Designing a minibinder against heat shock protein 15

The target is bacterial heat shock protein 15.

Target sequence: MESVRIDKWLWAARFYKTRSIAKESLMSGKVKVSGHNPKPSYQVKVGDQLRIRRGNDLFHVVVKGMSDKRLSAPLAQALYEETEESRLARERQKEERLVAPDTQHRPDKKQRRQLRDFKSL

Starting binder sequence: SELEAVYAILEVMEDVMNYYIDEYDRSGGSQNPELERIIERLQRQYAIVDREYERLEREEEEQQ

Predicted starting complex, target first:
């Protein structure tokens, strides 16, 4: 498999729960390929560097594999490699949210609710 | 529109697939061949509907 649409890839890799959410995220500029806002039909290739925003989380990943099907969690994680800096930054932000009282405005209650629903499924 | 209607069908199918794939993960993977068959059938039907969606999407882009 040489390429796949980025909206399918994001869904297949489980960055977004549905393609609808992936497509909305692409159109609102939450996903970048090498600093550009791709169309949902952009064909992803192995080696592409993606910057993916999901709520308060920012992932910086390198594409390692292709799928046009939504995968189980272990297989989905094999489609990409997150940079160490990206992972550490997410962990630091998570700790800051847990320590600080709710004095900070959270930018997207819908995404926070969706993350909670994902964990309980 | 026809494009929106087909997209809504895809969303329903995604919700169903998410449920069964999560169940597959919870059961430890390939220990449940019945569940694997359900997921495979859903993936095949999804691909058929998705092909129609992409056709309709292309047709809208060509009208610009």
């Amino acid at each position: 498999m040489e390429s796949v649409r980025i909206d399918k890839w994001l869904w297949a890799a489980r960055f977004y729960k549905t393609r609808s959410i992936a497509k909305e995220s692409l159109m609102s500029g939450k996903v970048k390929v090498s600093g550009h806002n791709p169309k949902p039909s952009y064909q992803v290739k192995v080696g592409d560097q993606l910057r993916i925003r999901r709520g308060n989380d920012l992932f910086h990943v390198v594409v390692k594999g292709m799928s046009d099907k939504r995968l189980s969690a272990p297989l989905a994680q094999a489609l990409y490699e997150e940079t160490e800096e990206s992972r550490l930054a997410r962990e630091r932000q998570k700790e800051e949210r847990l320590v600080a009282p709710d004095t900070q405005h959270r930018p997207d209650k819908k995404q926070r609710r969706q993350l909670r629903d994902f964990k309980s499924l | 529109s026809e494009l929106e209607a087909v997209y809504a069908i895809l969303e329903v199918m995604e919700d169903v697939m998410n449920y069964y794939i999560d169940e597959y993960d919870r059961s430890g993977g390939s220990q449940n061949p019945e569940l694997e068959r359900i997921i495979e059938r859903l993936q095949r039907q999804y691909a058929i509907v998705d092909r129609e969606y992409e056709r309709l999407e292309r047709e809208e882009e060509e009208q610009q």

The structures and binding outcomes described here are predictions from computer models of the binder and target together, not measurements.

Trial 1. What do Glu14Met and Asp22Ser, in the binder's first helix, do to the starting design? Result: The binder is predicted to bind worse, and the start remains the working design. Glu14 lies against target Trp11, Thr18 and Arg19 and hydrogen-bonds to the Arg19 backbone, while Asp22 forms a salt bridge with target Arg14. The variant cannot be placed reliably, but removing negative charge beside arginines is a plausible cost.

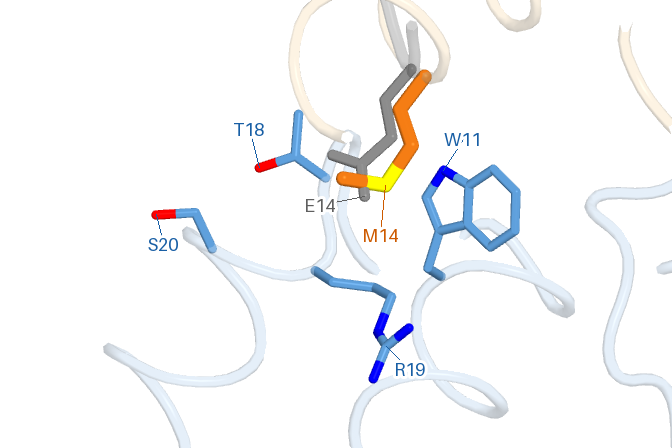
Glu14Met is shown with the old side chain in gray, the new one in orange, and target Trp11, Thr18, Arg19 and Ser20 in blue. Dashes in these pictures mark polar contacts in a single prediction; the discussion ignores those that don't recur across predictions.

Trial 2. How do Asp50Glu and Glu54Lys fare in the second helix? Result: Predicted affinity decreases, so neither swap is kept. Both original residues form salt bridges with target Lys8 and Arg19. The new binding mode is uncertain. Lysine could be repelled by this positive patch, though the longer acid at position 50 may also fit poorly.

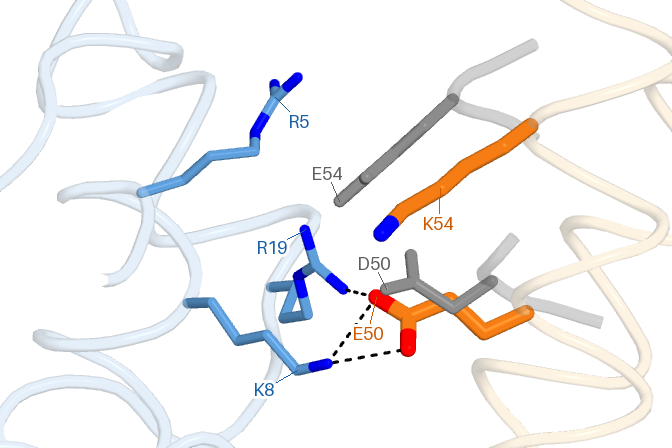
Asp50Glu and Glu54Lys are shown with target Arg5, Lys8 and Arg19.

Trial 3. What happens with Glu54Asp alone? Result: The design is predicted to bind worse, and the swap is dropped. The shorter acid still pairs with target Lys8 and Arg19, while binder Tyr7 shifts its hydrogen bond from the backbone of target Ser20 to the side chain. These contacts do not clearly explain the decline.

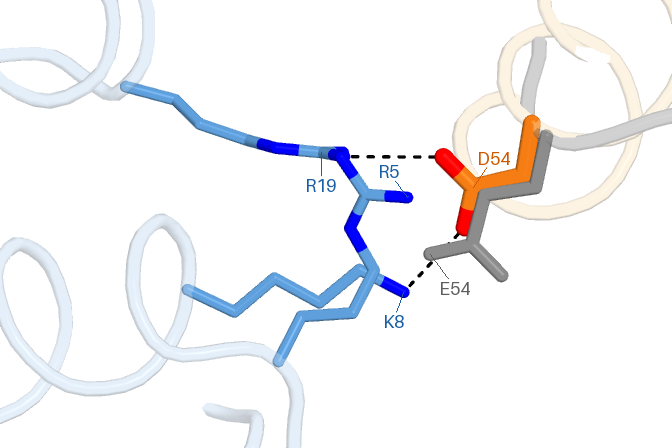
Glu54Asp is shown near target Arg5, Lys8 and Arg19.

Trial 4. What does Ile21Leu do in the first helix? Result: Predicted affinity increases, and this becomes the working design. Isoleucine rests against target Arg70, whereas leucine reaches Leu71 as well. Leucine branches farther from the backbone, which probably lets it cover more nonpolar surface on this loop. The gain comes despite binder Glu11 losing its hydrogen bond to target Ser20.

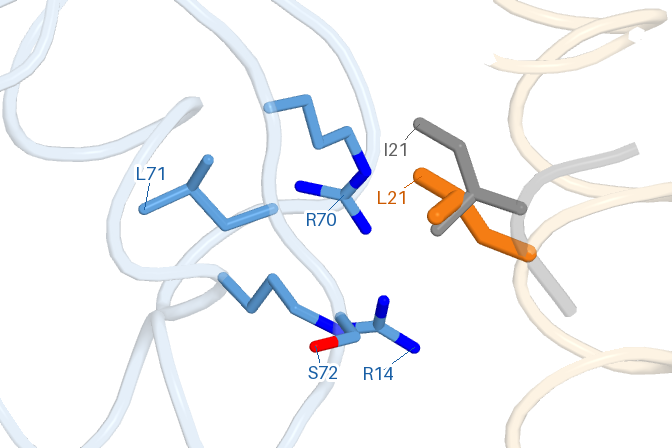
Ile21Leu is shown with target Arg14, Arg70, Leu71 and Ser72.

Trial 5. How does Asn18Lys, in the middle of the first helix, compare? Result: The binder is predicted to bind far worse, so Asn18 stays. Its small amide hydrogen-bonds to target Arg70 and the backbone of target Lys17. No dependable complex emerges with lysine, which is longer, positively charged and unable to accept a hydrogen bond from arginine. Any of those differences could matter.

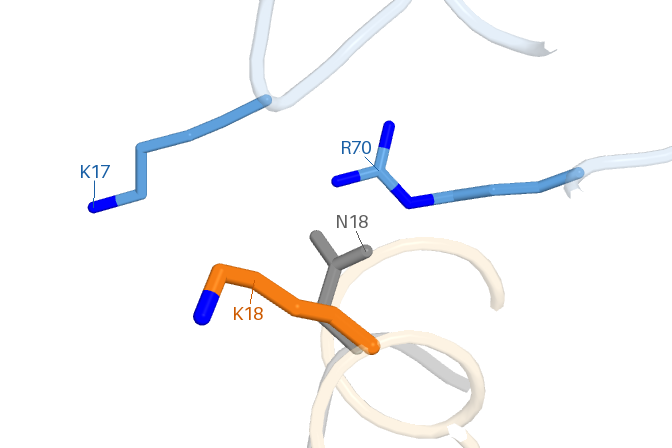
Asn18Lys is shown beside target Lys17 and Arg70.

Trial 6. What follows from combining Leu21Gln with Glu54Asp? Result: Predicted affinity decreases sharply, and both swaps are discarded. In the working design, Leu21 covers target Arg70 and Leu71, and Glu54 pairs with target Lys8. The variant's position on the target is unresolved. Glutamine may be too polar for the leucine site, but Glu54Asp is already unfavorable alone in trial 3 and could share the blame.

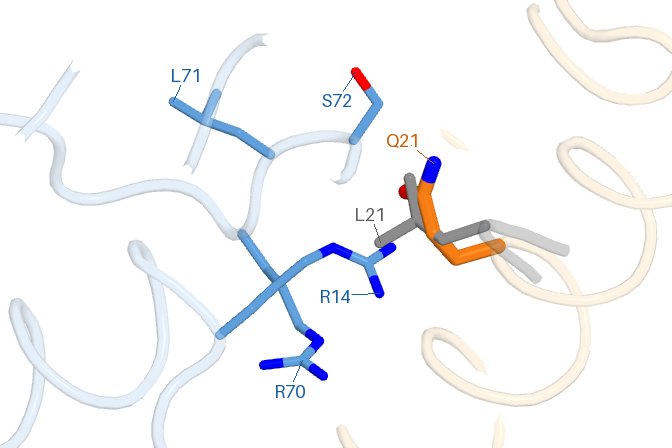
Leu21Gln is shown with target Arg14, Arg70, Leu71 and Ser72.

Trial 7. How does the binder respond to Glu14Asp, Asn18Val, Asp50Glu and Glu54His? Result: It is predicted to bind much worse, leaving the working design unchanged. The model gives no trustworthy arrangement. Valine cannot make Asn18's side-chain hydrogen bonds, and aspartate may fall short of Glu14's contacts around target Arg19. The other swaps alter the acids facing target Lys8, so no single cause stands out.

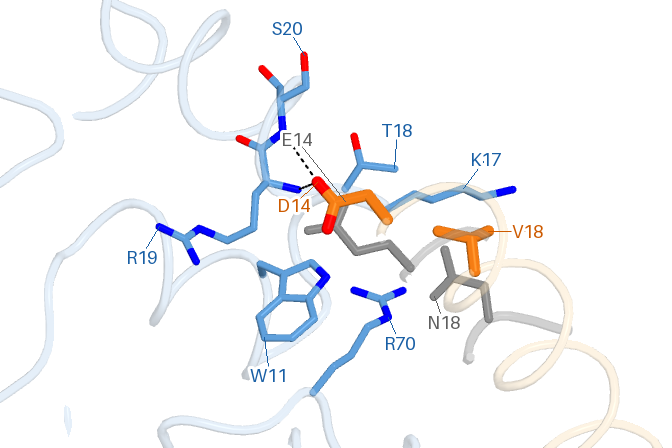
Glu14Asp and Asn18Val are shown with target Trp11, Lys17, Thr18, Arg19, Ser20 and Arg70.

Trial 8. What about Tyr7Lys, Glu14Leu, Asn18Gln and Tyr46Met? Result: There is a large decrease in predicted affinity, and none is retained. Binder Tyr7 normally meets target Ser20, Glu14 and Tyr46 lie against target Trp11, and Asn18 bonds to target Lys17 and Arg70. The new contacts cannot be established. Losing aromatic surface and making the binder less negative could both hurt against this positively charged site.

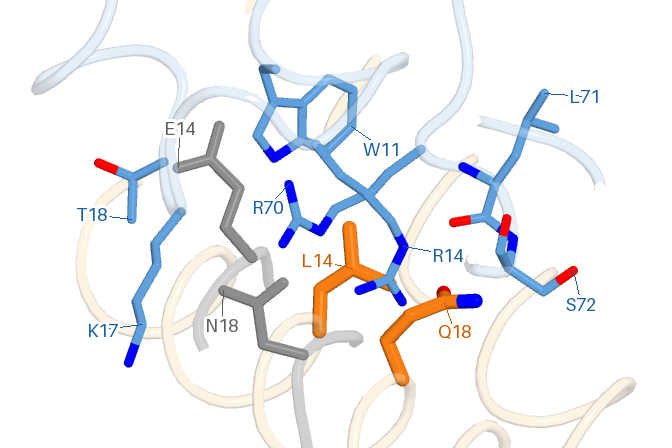
Asn18Gln and Glu14Leu are shown with target Trp11, Arg14, Lys17, Thr18, Arg70, Leu71 and Ser72.

Trial 9. What is the effect of Met17Gln in the first helix? Result: The design is predicted to bind worse, so methionine stays. Both side chains sit against target Trp11, which means the contact survives but its chemistry changes. A polar amide probably makes a poorer partner for the tryptophan ring than nonpolar methionine does.

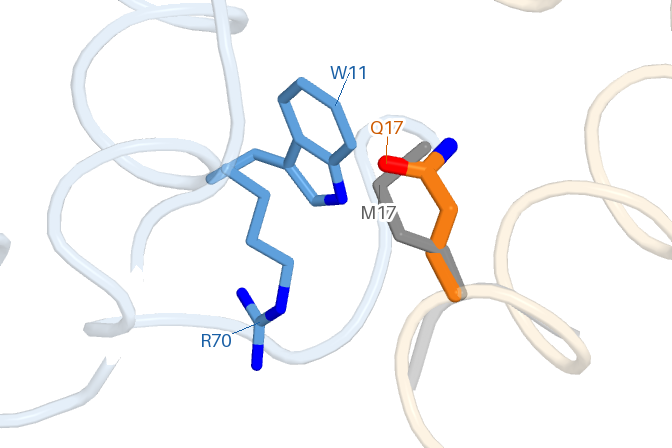
Met17Gln is shown near target Trp11 and Arg70.

Trial 10. How do Tyr7Phe and Glu36Ala fare together? Result: The binder is predicted to bind better, and both swaps join the working design. Phenylalanine keeps a ring against target Ser20 while giving up tyrosine's hydrogen bond to that residue's backbone, so the bond appears dispensable. Position 36, in the second helix, has no lasting target contact before or after. Alanine might stabilize that helix, but the contacts do not account for the gain.

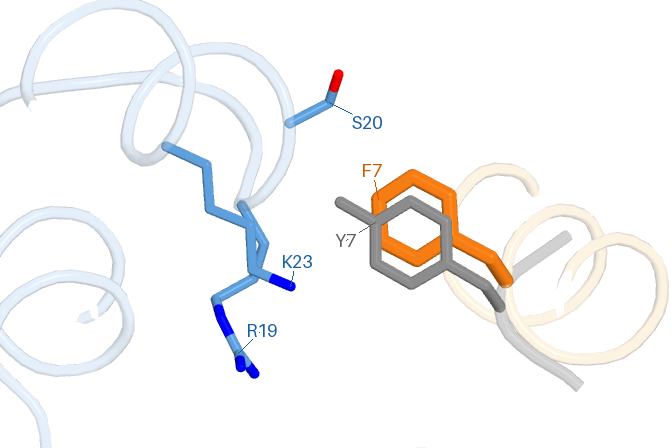
Tyr7Phe is shown with target Arg19, Ser20 and Lys23.

Trial 11. What comes of Glu11Arg, Asp25Asn, Tyr53Trp and Glu57Met? Result: Predicted affinity decreases greatly, and the set is dropped. Beforehand, binder Glu11 only grazes target Ser20, and Tyr53 hydrogen-bonds to target Lys23. Asp25 forms a salt bridge with target Arg14, as Glu57 does with target Arg5 and Lys23. Although the variant has no reliable placement, removing these acids and adding arginine probably weakens electrostatic attraction.

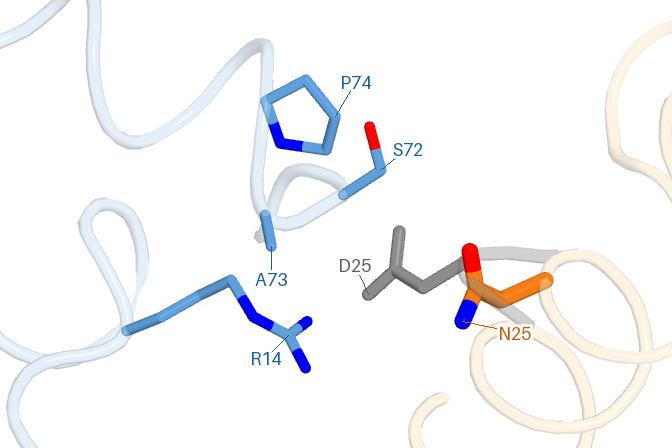
Asp25Asn is shown with target Arg14, Ser72, Ala73 and Pro74.

Trial 12. What do Asp15Glu, Met17Ile, Gln43His and Tyr53Phe do as a group? Result: Predicted affinity increases, and all are carried forward. Ile17 keeps a nonpolar contact with target Trp11. His43 preserves glutamine's contact with target Lys69 and its hydrogen bond to the Arg70 backbone, and now also lies against Arg70, as does binder Asn18. Glu15 newly brushes target Thr18. Phe53 loses the hydrogen bond to target Lys23 and only skims Arg5 and Arg19, while binder Glu57 also lets go of Lys23. A closer fit around Arg70 may outweigh these losses, but no swap can be credited individually.

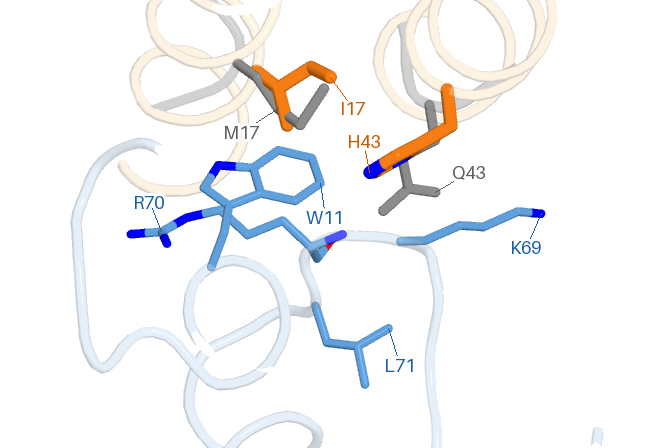
Gln43His and Met17Ile are shown with target Trp11, Lys69, Arg70 and Leu71.

Trial 13. How do Glu14Gln, Ile17Val and Asp25Ala compare? Result: The variant is predicted to bind far worse and is set aside. Gln14 retains glutamate's contacts without its charge, and the smaller Val17 still meets target Trp11. Ala25 loses the salt bridge to target Arg14. Nearby, binder Tyr24 comes away from target Ser72, and binder His43 no longer rests against target Arg70. Reduced negative charge and a looser fit along this loop are plausible causes.

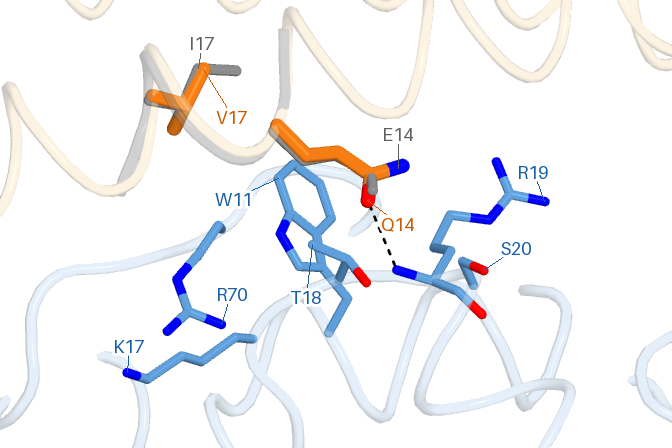
Glu14Gln and Ile17Val are shown with target Trp11, Lys17, Thr18, Arg19, Ser20 and Arg70.

Trial 14. What happens with Phe7His, Asn18Gln and Leu21Glu? Result: Predicted affinity decreases steeply, so the working design stands. Phe7 lies against target Arg19 and Ser20, Asn18 bonds to target Lys17 and Arg70, and Leu21 covers target Arg70 and Leu71. The model cannot settle the variant's position. Glutamate at 21 may sacrifice useful nonpolar contact despite the nearby arginine, and glutamine may be too long for position 18.

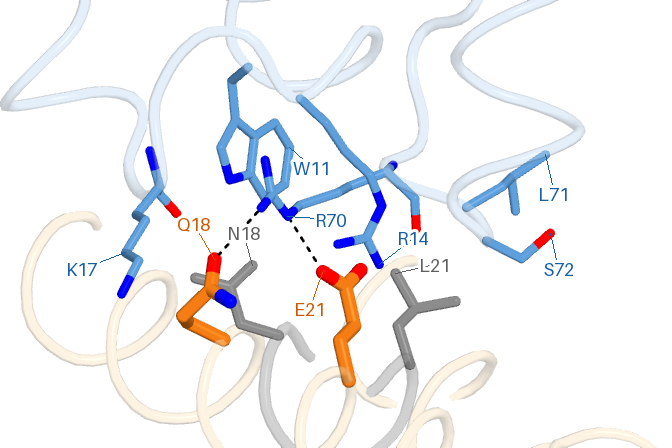
Leu21Glu and Asn18Gln are shown with target Trp11, Arg14, Lys17, Arg70, Leu71 and Ser72.

Trial 15. How does the design take Glu14Asn, Glu54Ala and Glu57Lys? Result: It is predicted to bind much worse, and the swaps are rejected. Asn14 touches only target Thr18, losing Trp11 and Arg19. The salt bridges from position 54 to target Lys8 and from position 57 to target Arg5 disappear. Binder Ile17 also shifts from target Trp11 to Arg70, suggesting that the interface slips when these acids are replaced together.

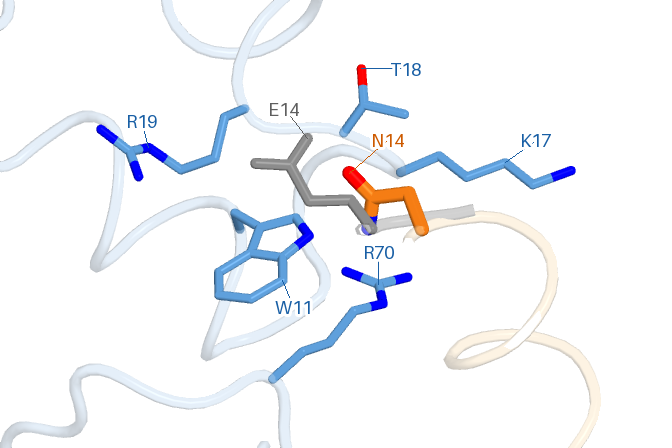
Glu14Asn is shown with target Trp11, Lys17, Thr18, Arg19 and Arg70.

Trial 16. What do Glu11Leu and Glu14Ile do in the first helix? Result: Predicted affinity decreases by a wide margin, and neither is adopted. Both glutamates touch target Thr18, and Glu14 also reaches target Trp11 and Arg19. The replacements yield no credible binding geometry. Isoleucine cannot supply a side-chain hydrogen bond to the Arg19 backbone, a likely cost, though leucine's part is not tested separately.

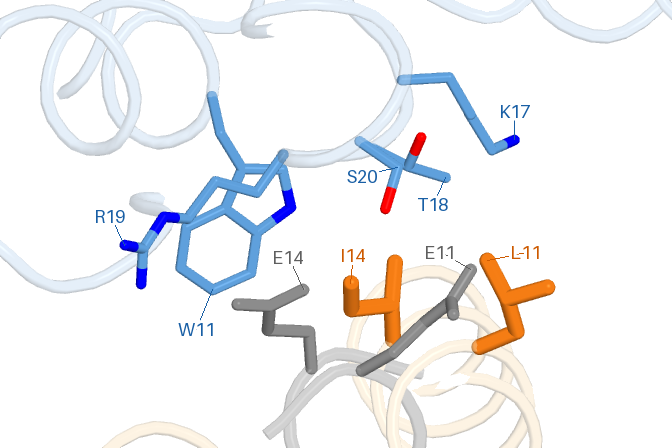
Glu14Ile and Glu11Leu are shown with target Trp11, Lys17, Thr18, Arg19 and Ser20.

Trial 17. What is the effect of Glu11Gly, Ile38Leu and Glu54Gln? Result: The binder is predicted to bind better, and all the swaps are kept. Gly11 has only a faint contact with target Thr18, and position 38 still has no stable target partner. Gln54 gives up the salt bridge to target Lys8 and just brushes Arg5 and Lys8. Meanwhile, binder Asn18 gains a hydrogen bond to target Trp11. A subtle repositioning may help, but its cause is unclear. The charges at positions 11 and 54 appear dispensable in this combination.

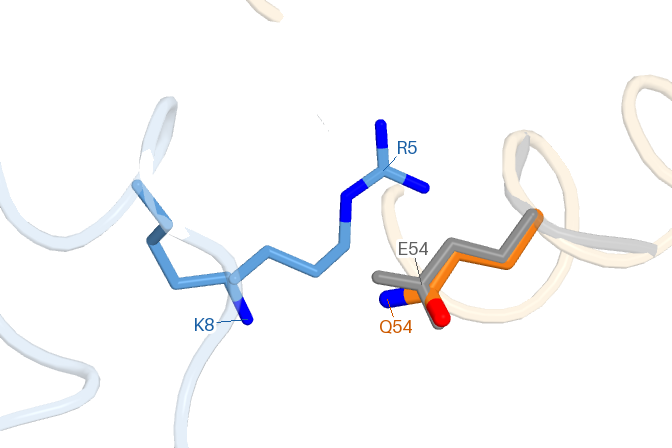
Glu54Gln is shown near target Arg5 and Lys8, with the old binder overlaid on the new pose.

The design from trial 17 is the best overall and is predicted to bind far better than the start, with a confidently modeled interface. It carries Tyr7Phe, Glu11Gly, Asp15Glu, Met17Ile, Ile21Leu, Glu36Ala, Ile38Leu, Gln43His, Tyr53Phe and Glu54Gln.

Final binder sequence: SELEAVFAILGVMEEVINYYLDEYDRSGGSQNPELARLIERLHRQYAIVDREFQRLEREEEEQQ

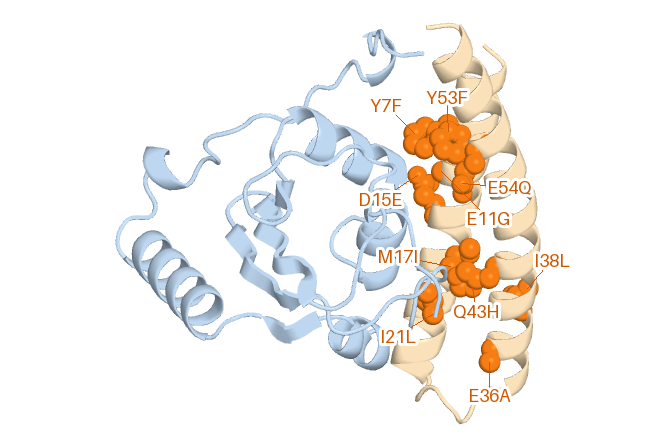
The final complex has the target in pale blue, the binder in pale orange, and side chains that differ from the start as orange spheres.

What does this target want from a binder? The predictions favor a nonpolar center supported by well-placed hydrogen bonds and acids. Binder Ile17 and Tyr46 lie against target Trp11, Leu21 covers target Arg70 and Leu71, and the Phe7 ring meets target Arg19, Ser20 and Lys23. Binder Tyr24 and His43 add rings along the target loop from Lys69 to Ser72.

Among the binder's polar residues, the predictions favor the compact amide of Asn18, which bonds to target Trp11, Lys17 and Arg70. They also favor Glu14 beside target Arg19: every variant replacing it fares worse, although each includes other swaps. Further acids meet the target's positive residues, with Asp22 and Asp25 at Arg14, Glu40 at Lys69, Asp50 at Lys8 and Arg19, and Glu57 at Arg5. Binder positions 11 and 54 can do without a charge.

The single swaps argue against lysine at binder position 18, glutamine at 17 and aspartate at 54. The combined swaps suggest, less firmly, avoiding polar side chains at 21, new positive charges facing the target, and the removal of acids at 14, 25 and 57.